# Designing a minibinder against a bacterial metal-binding protein

The target is a metal-binding protein from Alphaproteobacteria, or possibly one domain of it.

Target sequence: MMSKRTTFLAGALALLSTTAMAAETVEMFSTSGCGCCIGWMKHLEEAGFEVSNENLAMADLYAKKTGAGLKPGQTSCHTGFVGGYVVEGHVPAAEVKRLLTEKPNAIGLAVPDMPAGSPGMGTSDEPYEVLLVARDGTSTVFARYPK

The binder is a helical miniprotein of 66 residues.

Starting sequence: SRERERYSRERRRAAEFFEEFERQFEEFQRQAERQGLSPPEAFRIMREMWRAMQRFYERFYERQQQ

This is the structural model for those sequences.
């Protein structure tokens, strides 16, 4: 009777099913009426993220930015949190995925300002950088856009 | 407590500024739709409005760090 070896093969397939990763939810905070923020949220959703959006008064939003360790010059119109990282501004979904794969020792990513052509800001050839923000508030270039 | 009162007034003034900015920002969006501004034109103006607000916030932040 060969049924015991069939049970062993079924066990191997179960290993593939036990690695269901927790769905990554991006918690986005913005002010009301931010149309470009909604465009960024949609960009992330199309890339497979779940996104929650909470509207805050601007003062409370900026308190979250400083609480996350962001410095002036690193901020944008909205702030996201995912996987224990801050994701500030119009960060391309590919870089958010790269962040979560590499898991650098950092507070997160930032796209300062609202560069034309960044996700949610329409199409443009304006160059912009995605910054990796270290725990001491310094930053380095994580990616350059457009590609 | 005088320092605490000054801090409280500065936070209240900042909150009032942000609330007014938010009202103006939302009104601009409605006006842009009514006037038929293209999305790129509307975004450019919103970016300039945000930059003006950001300059105010940065000065407020610097005062909090001193």
């Amino acid at each position: 009777m060969m049924s015991k070896r069939t049970t062993f093969l079924a066990g191997a397939l179960a290993l593939l099913s036990t690695t269901a990763m927790a769905a990554e939810t991006v918690e986005m905070f913005s002010t009301s009426g931010c149309g470009c923020c909604i465009g960024w949220m949609k960009h992330l959703e199309e890339a497979g993220f779940e996104v929650s959006n909470e509207n805050l008064a601007m003062a409370d939003l900026y308190a979250k930015k400083t609480g996350a360790g962001l410095k002036p010059g690193q901020t944008s119109c909205h702030t996201g949190f995912v996987g224990g990282y801050v994701v500030e501004g119009h960060v391309p979904a590919a870089e958010v995925k790269r962040l979560l794969t590499e898991k650098p020792n950092a507070i997160g990513l930032a796209v300062p300002d609202m560069p034309a052509g960044s996700p949610g800001m329409g199409t443009s050839d304006e160059p912009y950088e995605v910054l990796l923000v270290a725990r001491d508030g310094t930053s380095t270039v994580f990616a350059r856009y457009p590609k | 407590s005088r320092e605490r009162e000054r801090y409280s007034r500065e936070r209240r003034r900042a909150a009032e500024f942000f609330e007014e900015f938010e009202r103006q920002f939302e009104e601009f969006q409605r006006q842009a739709e009514r006037q038929g501004l293209s999305p790129p034109e509307a975004f450019r103006i919103m970016r300039e409005m945000w930059r003006a607000m950001q300059r105010f916030y940065e000065r407020f932040y610097e005062r909090q760090q001193q």

The site consists largely of target loops, around Ser32 and Gly33, from Pro72 to Cys77, and from Asp113 to Glu126, together with a helix carrying Met58, Ala59 and Tyr62. It mixes hydrophobic side chains, exposed backbone and acidic groups.

All structures and binding effects described here are computed, not measured. Each candidate adds mutations to the parent, the best binder design so far, and replaces it only if predicted to be better.

## 1. Glu26His and Tyr61Ile

Q: What do Glu26His in the binder's first helix and Tyr61Ile in its second do?

A: Predicted binding is weaker. Glu26 hydrogen-bonds to target Ser32, and His26 keeps a bond to that residue's backbone. Tyr61 rests against target Pro72, whereas Ile61 only grazes target Thr66. Binder Arg47 also loses its salt bridge to target Asp113, so the cost may extend beyond the mutated positions.

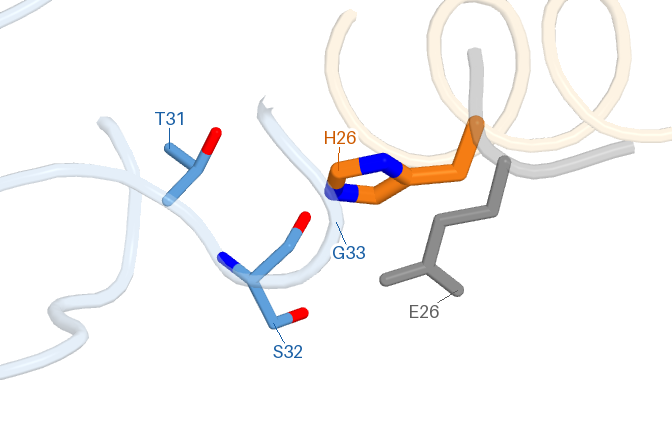
Glu26His, with the old side chain gray, the new one orange, and target Thr31, Ser32 and Gly33 blue. The close-ups each come from a single predicted structure, whose polar contacts are dashed; the discussion ignores those that don't recur across predictions.

## 2. Phe18Arg and Glu22Asp

Q: How does the first helix take Phe18Arg with Glu22Asp?

A: The modelled interface deteriorates sharply. In the parent, Phe18 lies against target Met58 and Ala59, and Glu22 hydrogen-bonds to the Met58 backbone. The candidate cannot be placed reliably, but a charged arginine plausibly suits that hydrophobic patch poorly.

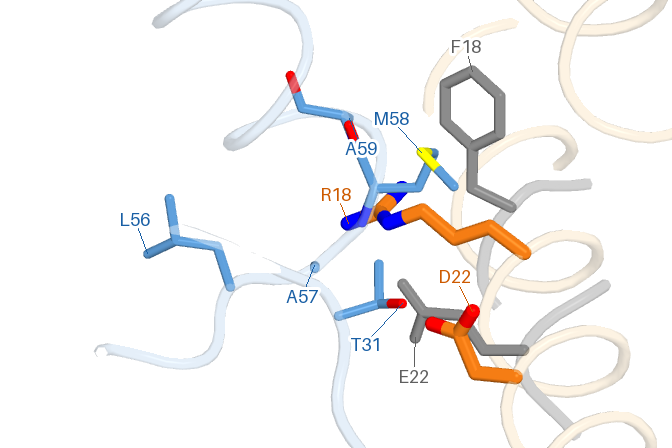
Phe18Arg and Glu22Asp beside target Ala57, Met58 and Ala59.

## 3. Phe25Pro and Glu26Leu

Q: What follows from the adjacent mutations Phe25Pro and Glu26Leu?

A: This candidate is expected to be a much weaker binder, and its bound position is uncertain. The parent's Phe25 only brushes target Gly33, but proline lacks a backbone NH and may distort the first helix. Leucine also cannot reproduce the hydrogen bond from Glu26 to target Ser32.

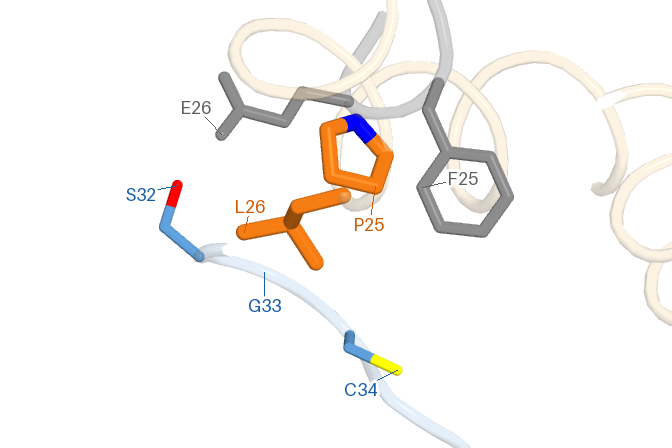
Phe25Pro and Glu26Leu near target Ser32, Gly33 and Cys34.

## 4. Phe18Met and Tyr61Phe

Q: What is the effect of Phe18Met with Tyr61Phe?

A: The pair is expected to hurt. Binder Met18 still meets target Met58, but exchanges target Ala59 for Tyr62. Binder Phe61, lacking the tyrosine hydroxyl, loses target Pro72 and finds no lasting partner. Either that loss or methionine's greater flexibility could be responsible.

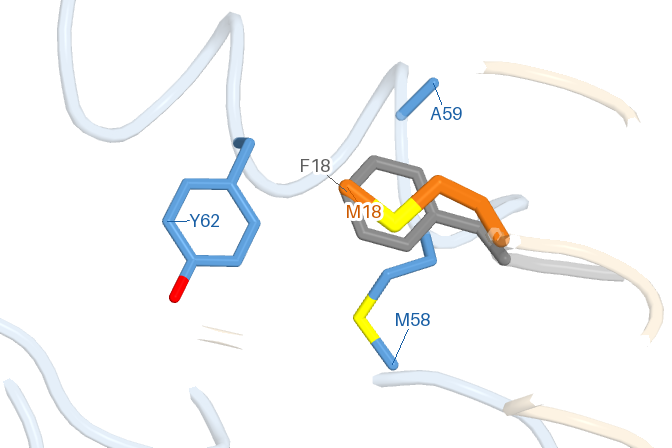
Phe18Met with target Met58, Ala59 and Tyr62.

## 5. Phe18Leu and Glu22Trp

Q: How do Phe18Leu and Glu22Trp fare?

A: They are predicted to destabilize the complex greatly. No dependable structure emerges, though both positions face target Met58 in the parent. Leucine offers less flat surface than phenylalanine, and bulky tryptophan lacks the carboxylate that bonds to the target backbone; either might matter.

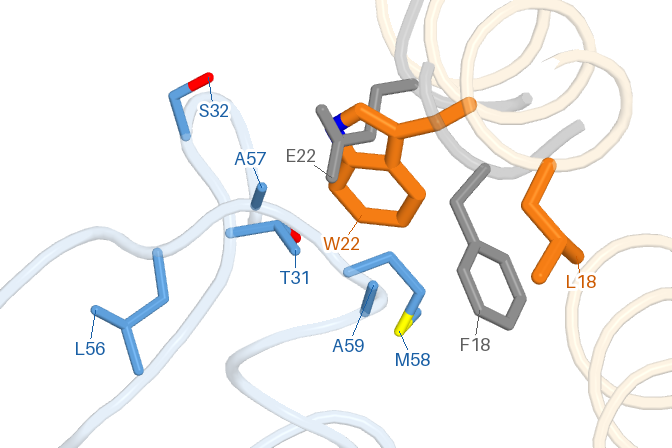
Phe18Leu and Glu22Trp near target Thr31, Ser32 and Leu56 through Ala59.

## 6. Glu22Tyr and Arg47Tyr

Q: What if each helix gains a tyrosine, through Glu22Tyr and Arg47Tyr?

A: Predicted binding is far weaker, with no reliable placement. The parent's Arg47 forms salt bridges with target Asp113 and Glu126, hydrogen-bonds to the target's Met114 backbone, and lies along Met114 and Pro115. Neutral tyrosine cannot replace that charge pairing, and the bond from Glu22 to target Met58 is probably lost too.

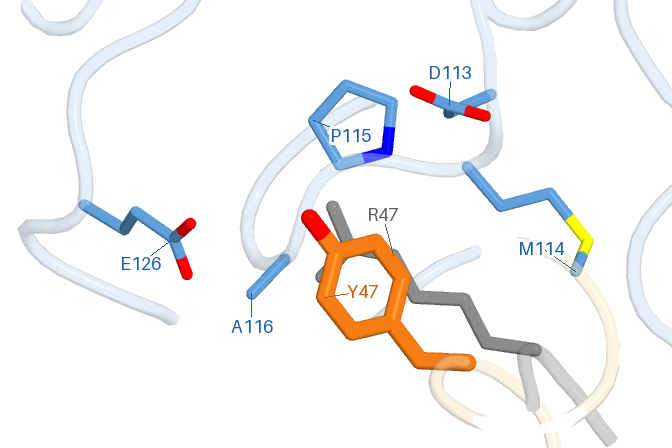
Arg47Tyr among target Asp113, Met114, Pro115 and Glu126.

## 7. Phe18Asn and Phe21Asn

Q: What happens with Phe18Asn and Phe21Asn?

A: The mutations are expected to hurt badly. Both of the parent's rings press against target Met58 from the first helix. Small, polar asparagines probably cover this greasy side chain poorly, although the candidate's arrangement is too uncertain to confirm it.

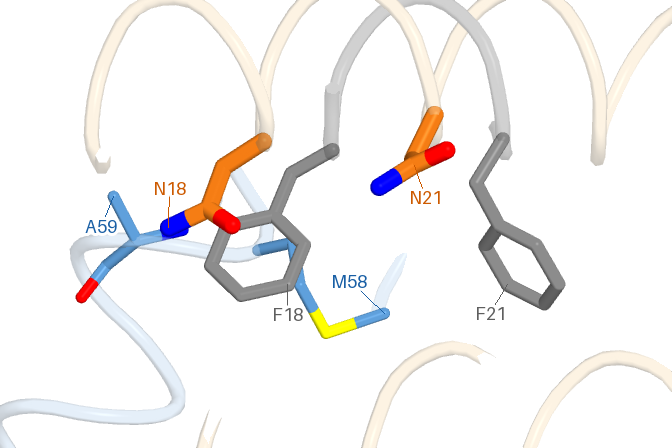
Phe18Asn and Phe21Asn beside target Met58 and Ala59.

## 8. Glu26Lys and Gln29Arg

Q: What does adding positive charge through Glu26Lys and Gln29Arg do?

A: The modelled interface deteriorates. In the parent, Glu26 hydrogen-bonds to target Ser32, and Gln29 to the backbone of target Gly33. Their long, basic replacements merely skim this uncharged loop, which suggests a poorer fit. The salt bridge between binder Arg47 and target Asp113 also disappears.

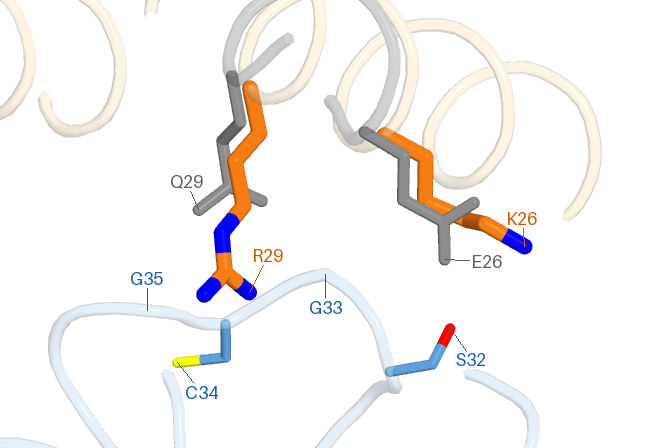
Glu26Lys and Gln29Arg along target Ser32 through Gly35.

## 9. Phe18Val and Trp50His

Q: How does the binder respond to Phe18Val and Trp50His?

A: It is expected to be a far weaker binder, and no clear bound arrangement is found. The parent's Trp50, in the second helix, touches target Thr75, Ser76, Cys77, Asp113 and Met114. Histidine may fit there poorly, or valine, short and unfavorable in helices, may fail to cover target Met58. The effects cannot be separated.

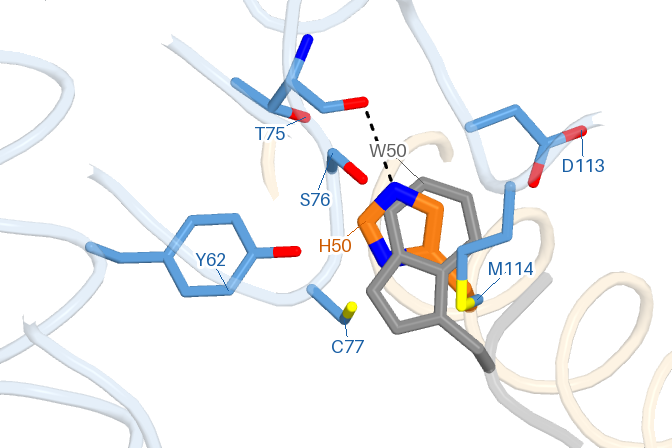
Trp50His amid target Thr75, Ser76, Cys77, Asp113 and Met114.

## 10. Gln54Ile and Tyr57Gln

Q: What comes of Gln54Ile and Tyr57Gln in the second helix?

A: They are predicted to destabilize the complex. The parent's Gln54 hydrogen-bonds to target Tyr62 and Thr75, while its Tyr57 leans on that same Tyr62. Removing both an amide and a ring plausibly loosens this region, but the new contacts cannot be assigned with confidence.

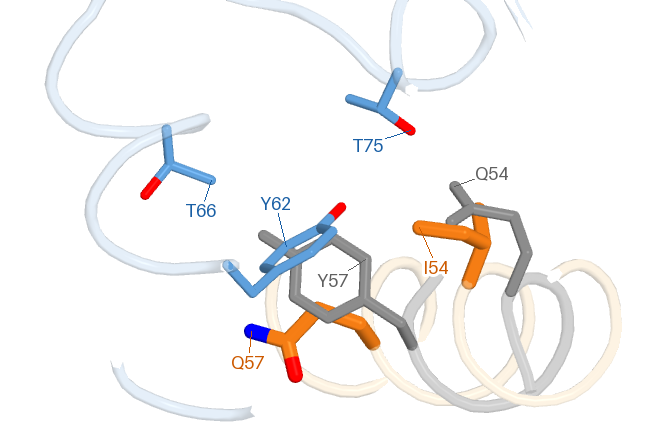
Gln54Ile and Tyr57Gln near target Tyr62, Thr66 and Thr75.

## 11. Arg47Lys and Arg51Leu

Q: What do Arg47Lys and Arg51Leu change?

A: Predicted binding becomes much weaker, and the binder's position is unresolved. Both of the parent's arginines pair with target Asp113. Leucine removes a charge outright, while lysine keeps one but lacks the broad guanidinium group that probably lets Arg47 engage several partners together. The starting design remains the parent.

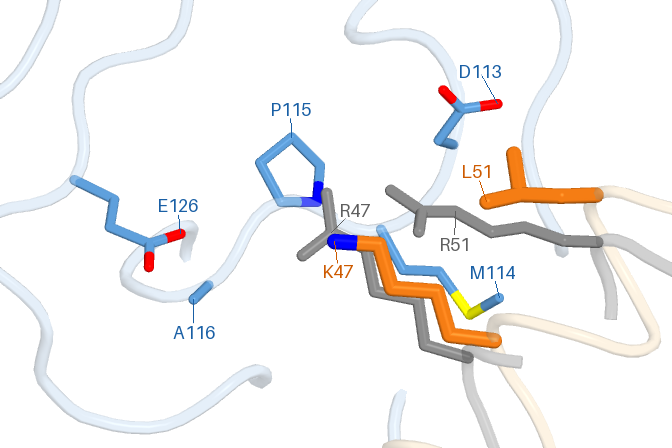
Arg47Lys and Arg51Leu with target Asp113, Met114 and Glu126.

## 12. Glu22Asp and Met46Glu

Q: How does Glu22Asp fare alongside Met46Glu?

A: The modelled interface improves, and this candidate becomes the parent. The shorter Asp22 keeps the bond to the target's Met58 backbone and also nestles against Ala57 and Met58. In the second helix, Met46 hardly reaches target Met114, whereas Glu46 hydrogen-bonds to the backbone of target Gly35. Binder Gln29 switches its bond from target Gly33 to Ser32, which binder Glu26 releases.

Either mutation could supply the gain. Since aspartate is tolerated here, Phe18Arg looks the likelier problem in candidate 2.

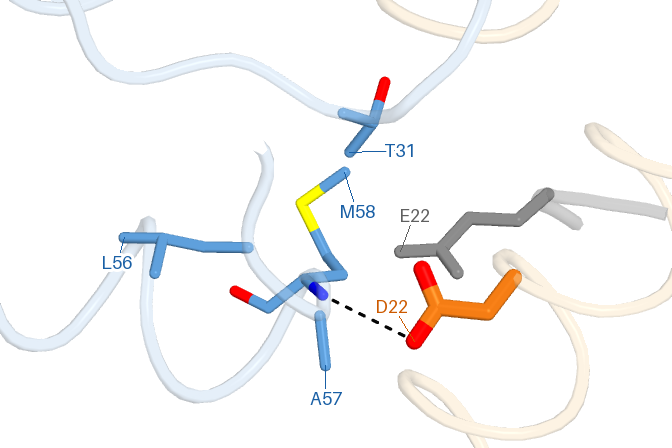
Glu22Asp beside target Thr31, Leu56, Ala57 and Met58.

## 13. Asp22Phe and Gln54Tyr

Q: What happens when Asp22Phe and Gln54Tyr introduce aromatic rings?

A: The pair is expected to hurt greatly. Phe22 gives up the backbone bond to target Met58 and touches target Gly33. Tyr54 exchanges a bond to target Thr75 for bonds to target Thr31 and the Cys77 backbone. The binder shifts, taking its Phe18 off target Ala59 and its Phe21 off target Met58. The new contacts apparently cannot make up for the original seating.

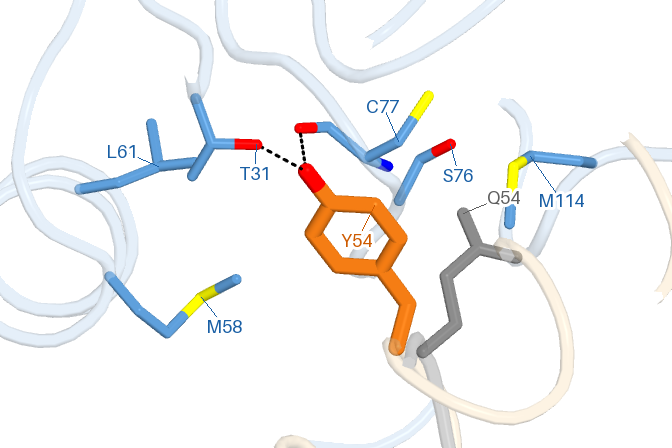
Gln54Tyr, with the old binder laid onto the new pose, near target Thr31, Met58, Cys77 and Met114.

## 14. Phe18Tyr and Gln29Glu

Q: What is the result of Phe18Tyr with Gln29Glu?

A: This candidate is expected to be a weaker binder. Tyr18 keeps the parent's contacts with target Met58, Ala59 and Tyr62. Glu29 still touches target Gly33 but loses the bond to the target's Ser32 backbone. A carboxylate cannot donate a hydrogen bond as an amide can, which may explain the decline, though the added hydroxyl could also contribute.

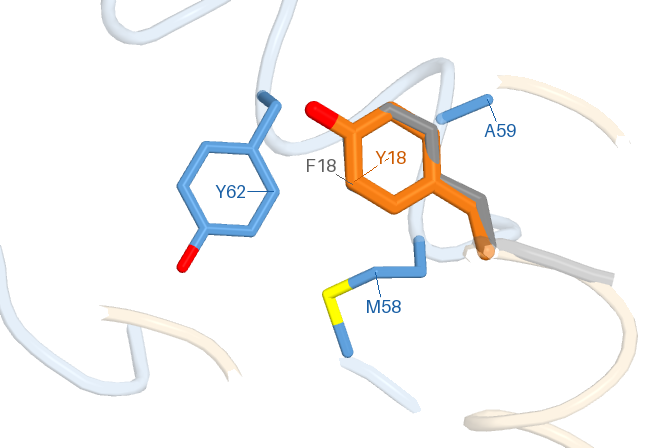
Phe18Tyr against target Met58, Ala59 and Tyr62.

## 15. Ala14Ile and Trp50Asn

Q: Where do Ala14Ile and Trp50Asn lead?

A: Predicted binding is stronger, and both mutations are carried forward. Neither alanine nor isoleucine at position 14, in the first helix, makes lasting target contact. Asn50 retains tryptophan's contacts with target Cys77 and Met114 but loses Met58. Binder Phe25 replaces Phe21 against target Met58, and binder Arg47 gains contact with target Pro115. These exchanges do not clearly explain the gain.

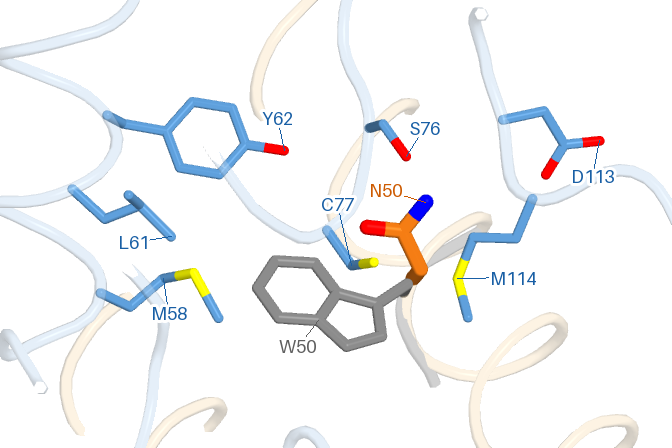
Trp50Asn among target Met58, Tyr62, Cys77 and Met114.

## 16. Phe21Tyr and Tyr57Phe

Q: What if Phe21Tyr adds a hydroxyl while Tyr57Phe removes one?

A: Together they are predicted to stabilize the complex greatly, and both are kept. Tyr21 meets target Met58, where the parent's Phe21 has no stable contact. Tyr57 touches target Tyr62 and Pro72, while Phe57 also reaches target Thr66, Lys71 and Thr75, perhaps because the less polar ring settles more snugly. Binder Phe25 moves to target Gly33 and Cys34, and binder Glu46 loses its bonds to the target backbone. Neither mutation is tested alone.

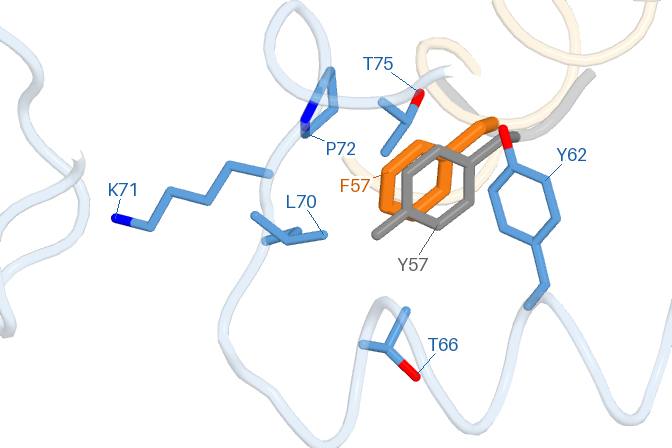
Tyr57Phe with target Tyr62, Thr66, Lys71, Pro72 and Thr75.

## What the predictions favor

Candidate 16 is the best design overall, with a confidently modelled interface and far stronger predicted binding than the start. It carries Ala14Ile, Phe21Tyr, Glu22Asp, Met46Glu, Trp50Asn and Tyr57Phe.

Final sequence: SRERERYSRERRRIAEFFEEYDRQFEEFQRQAERQGLSPPEAFRIEREMNRAMQRFFERFYERQQQ

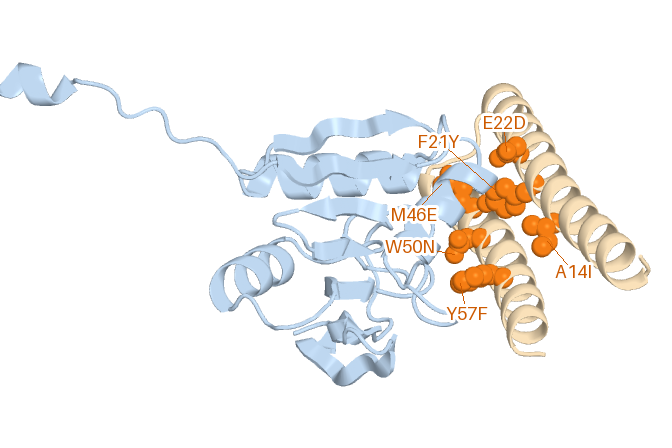
The final complex, with the target pale blue, the binder pale orange, and side chains that differ from the start as orange spheres.

Because mutations come in pairs, preferences at single positions are inferences. On the binder's first helix, the predictions favor aromatic Phe18 and Tyr21 over target Met58, a short carboxylate at position 22 for that residue's backbone, and an amide at 29 for the backbone of target Ser32 and Gly33.

On the second helix, they favor Arg47 against target Asp113 and Glu126, with Arg51 also pairing with Asp113. Binder Gln54 supplies a hydrogen bond to target Thr75, and rings at 57 and 61 cover target Pro72, with phenylalanine favored at 57. Binder Phe43, never varied, covers target Cys36 and Met121, while position 50 need not be large.

The predictions argue against replacing Phe18, putting bulky rings at 22, introducing proline into the first helix, placing basic residues at 26 and 29, or giving up the arginines that face the target's acidic loop.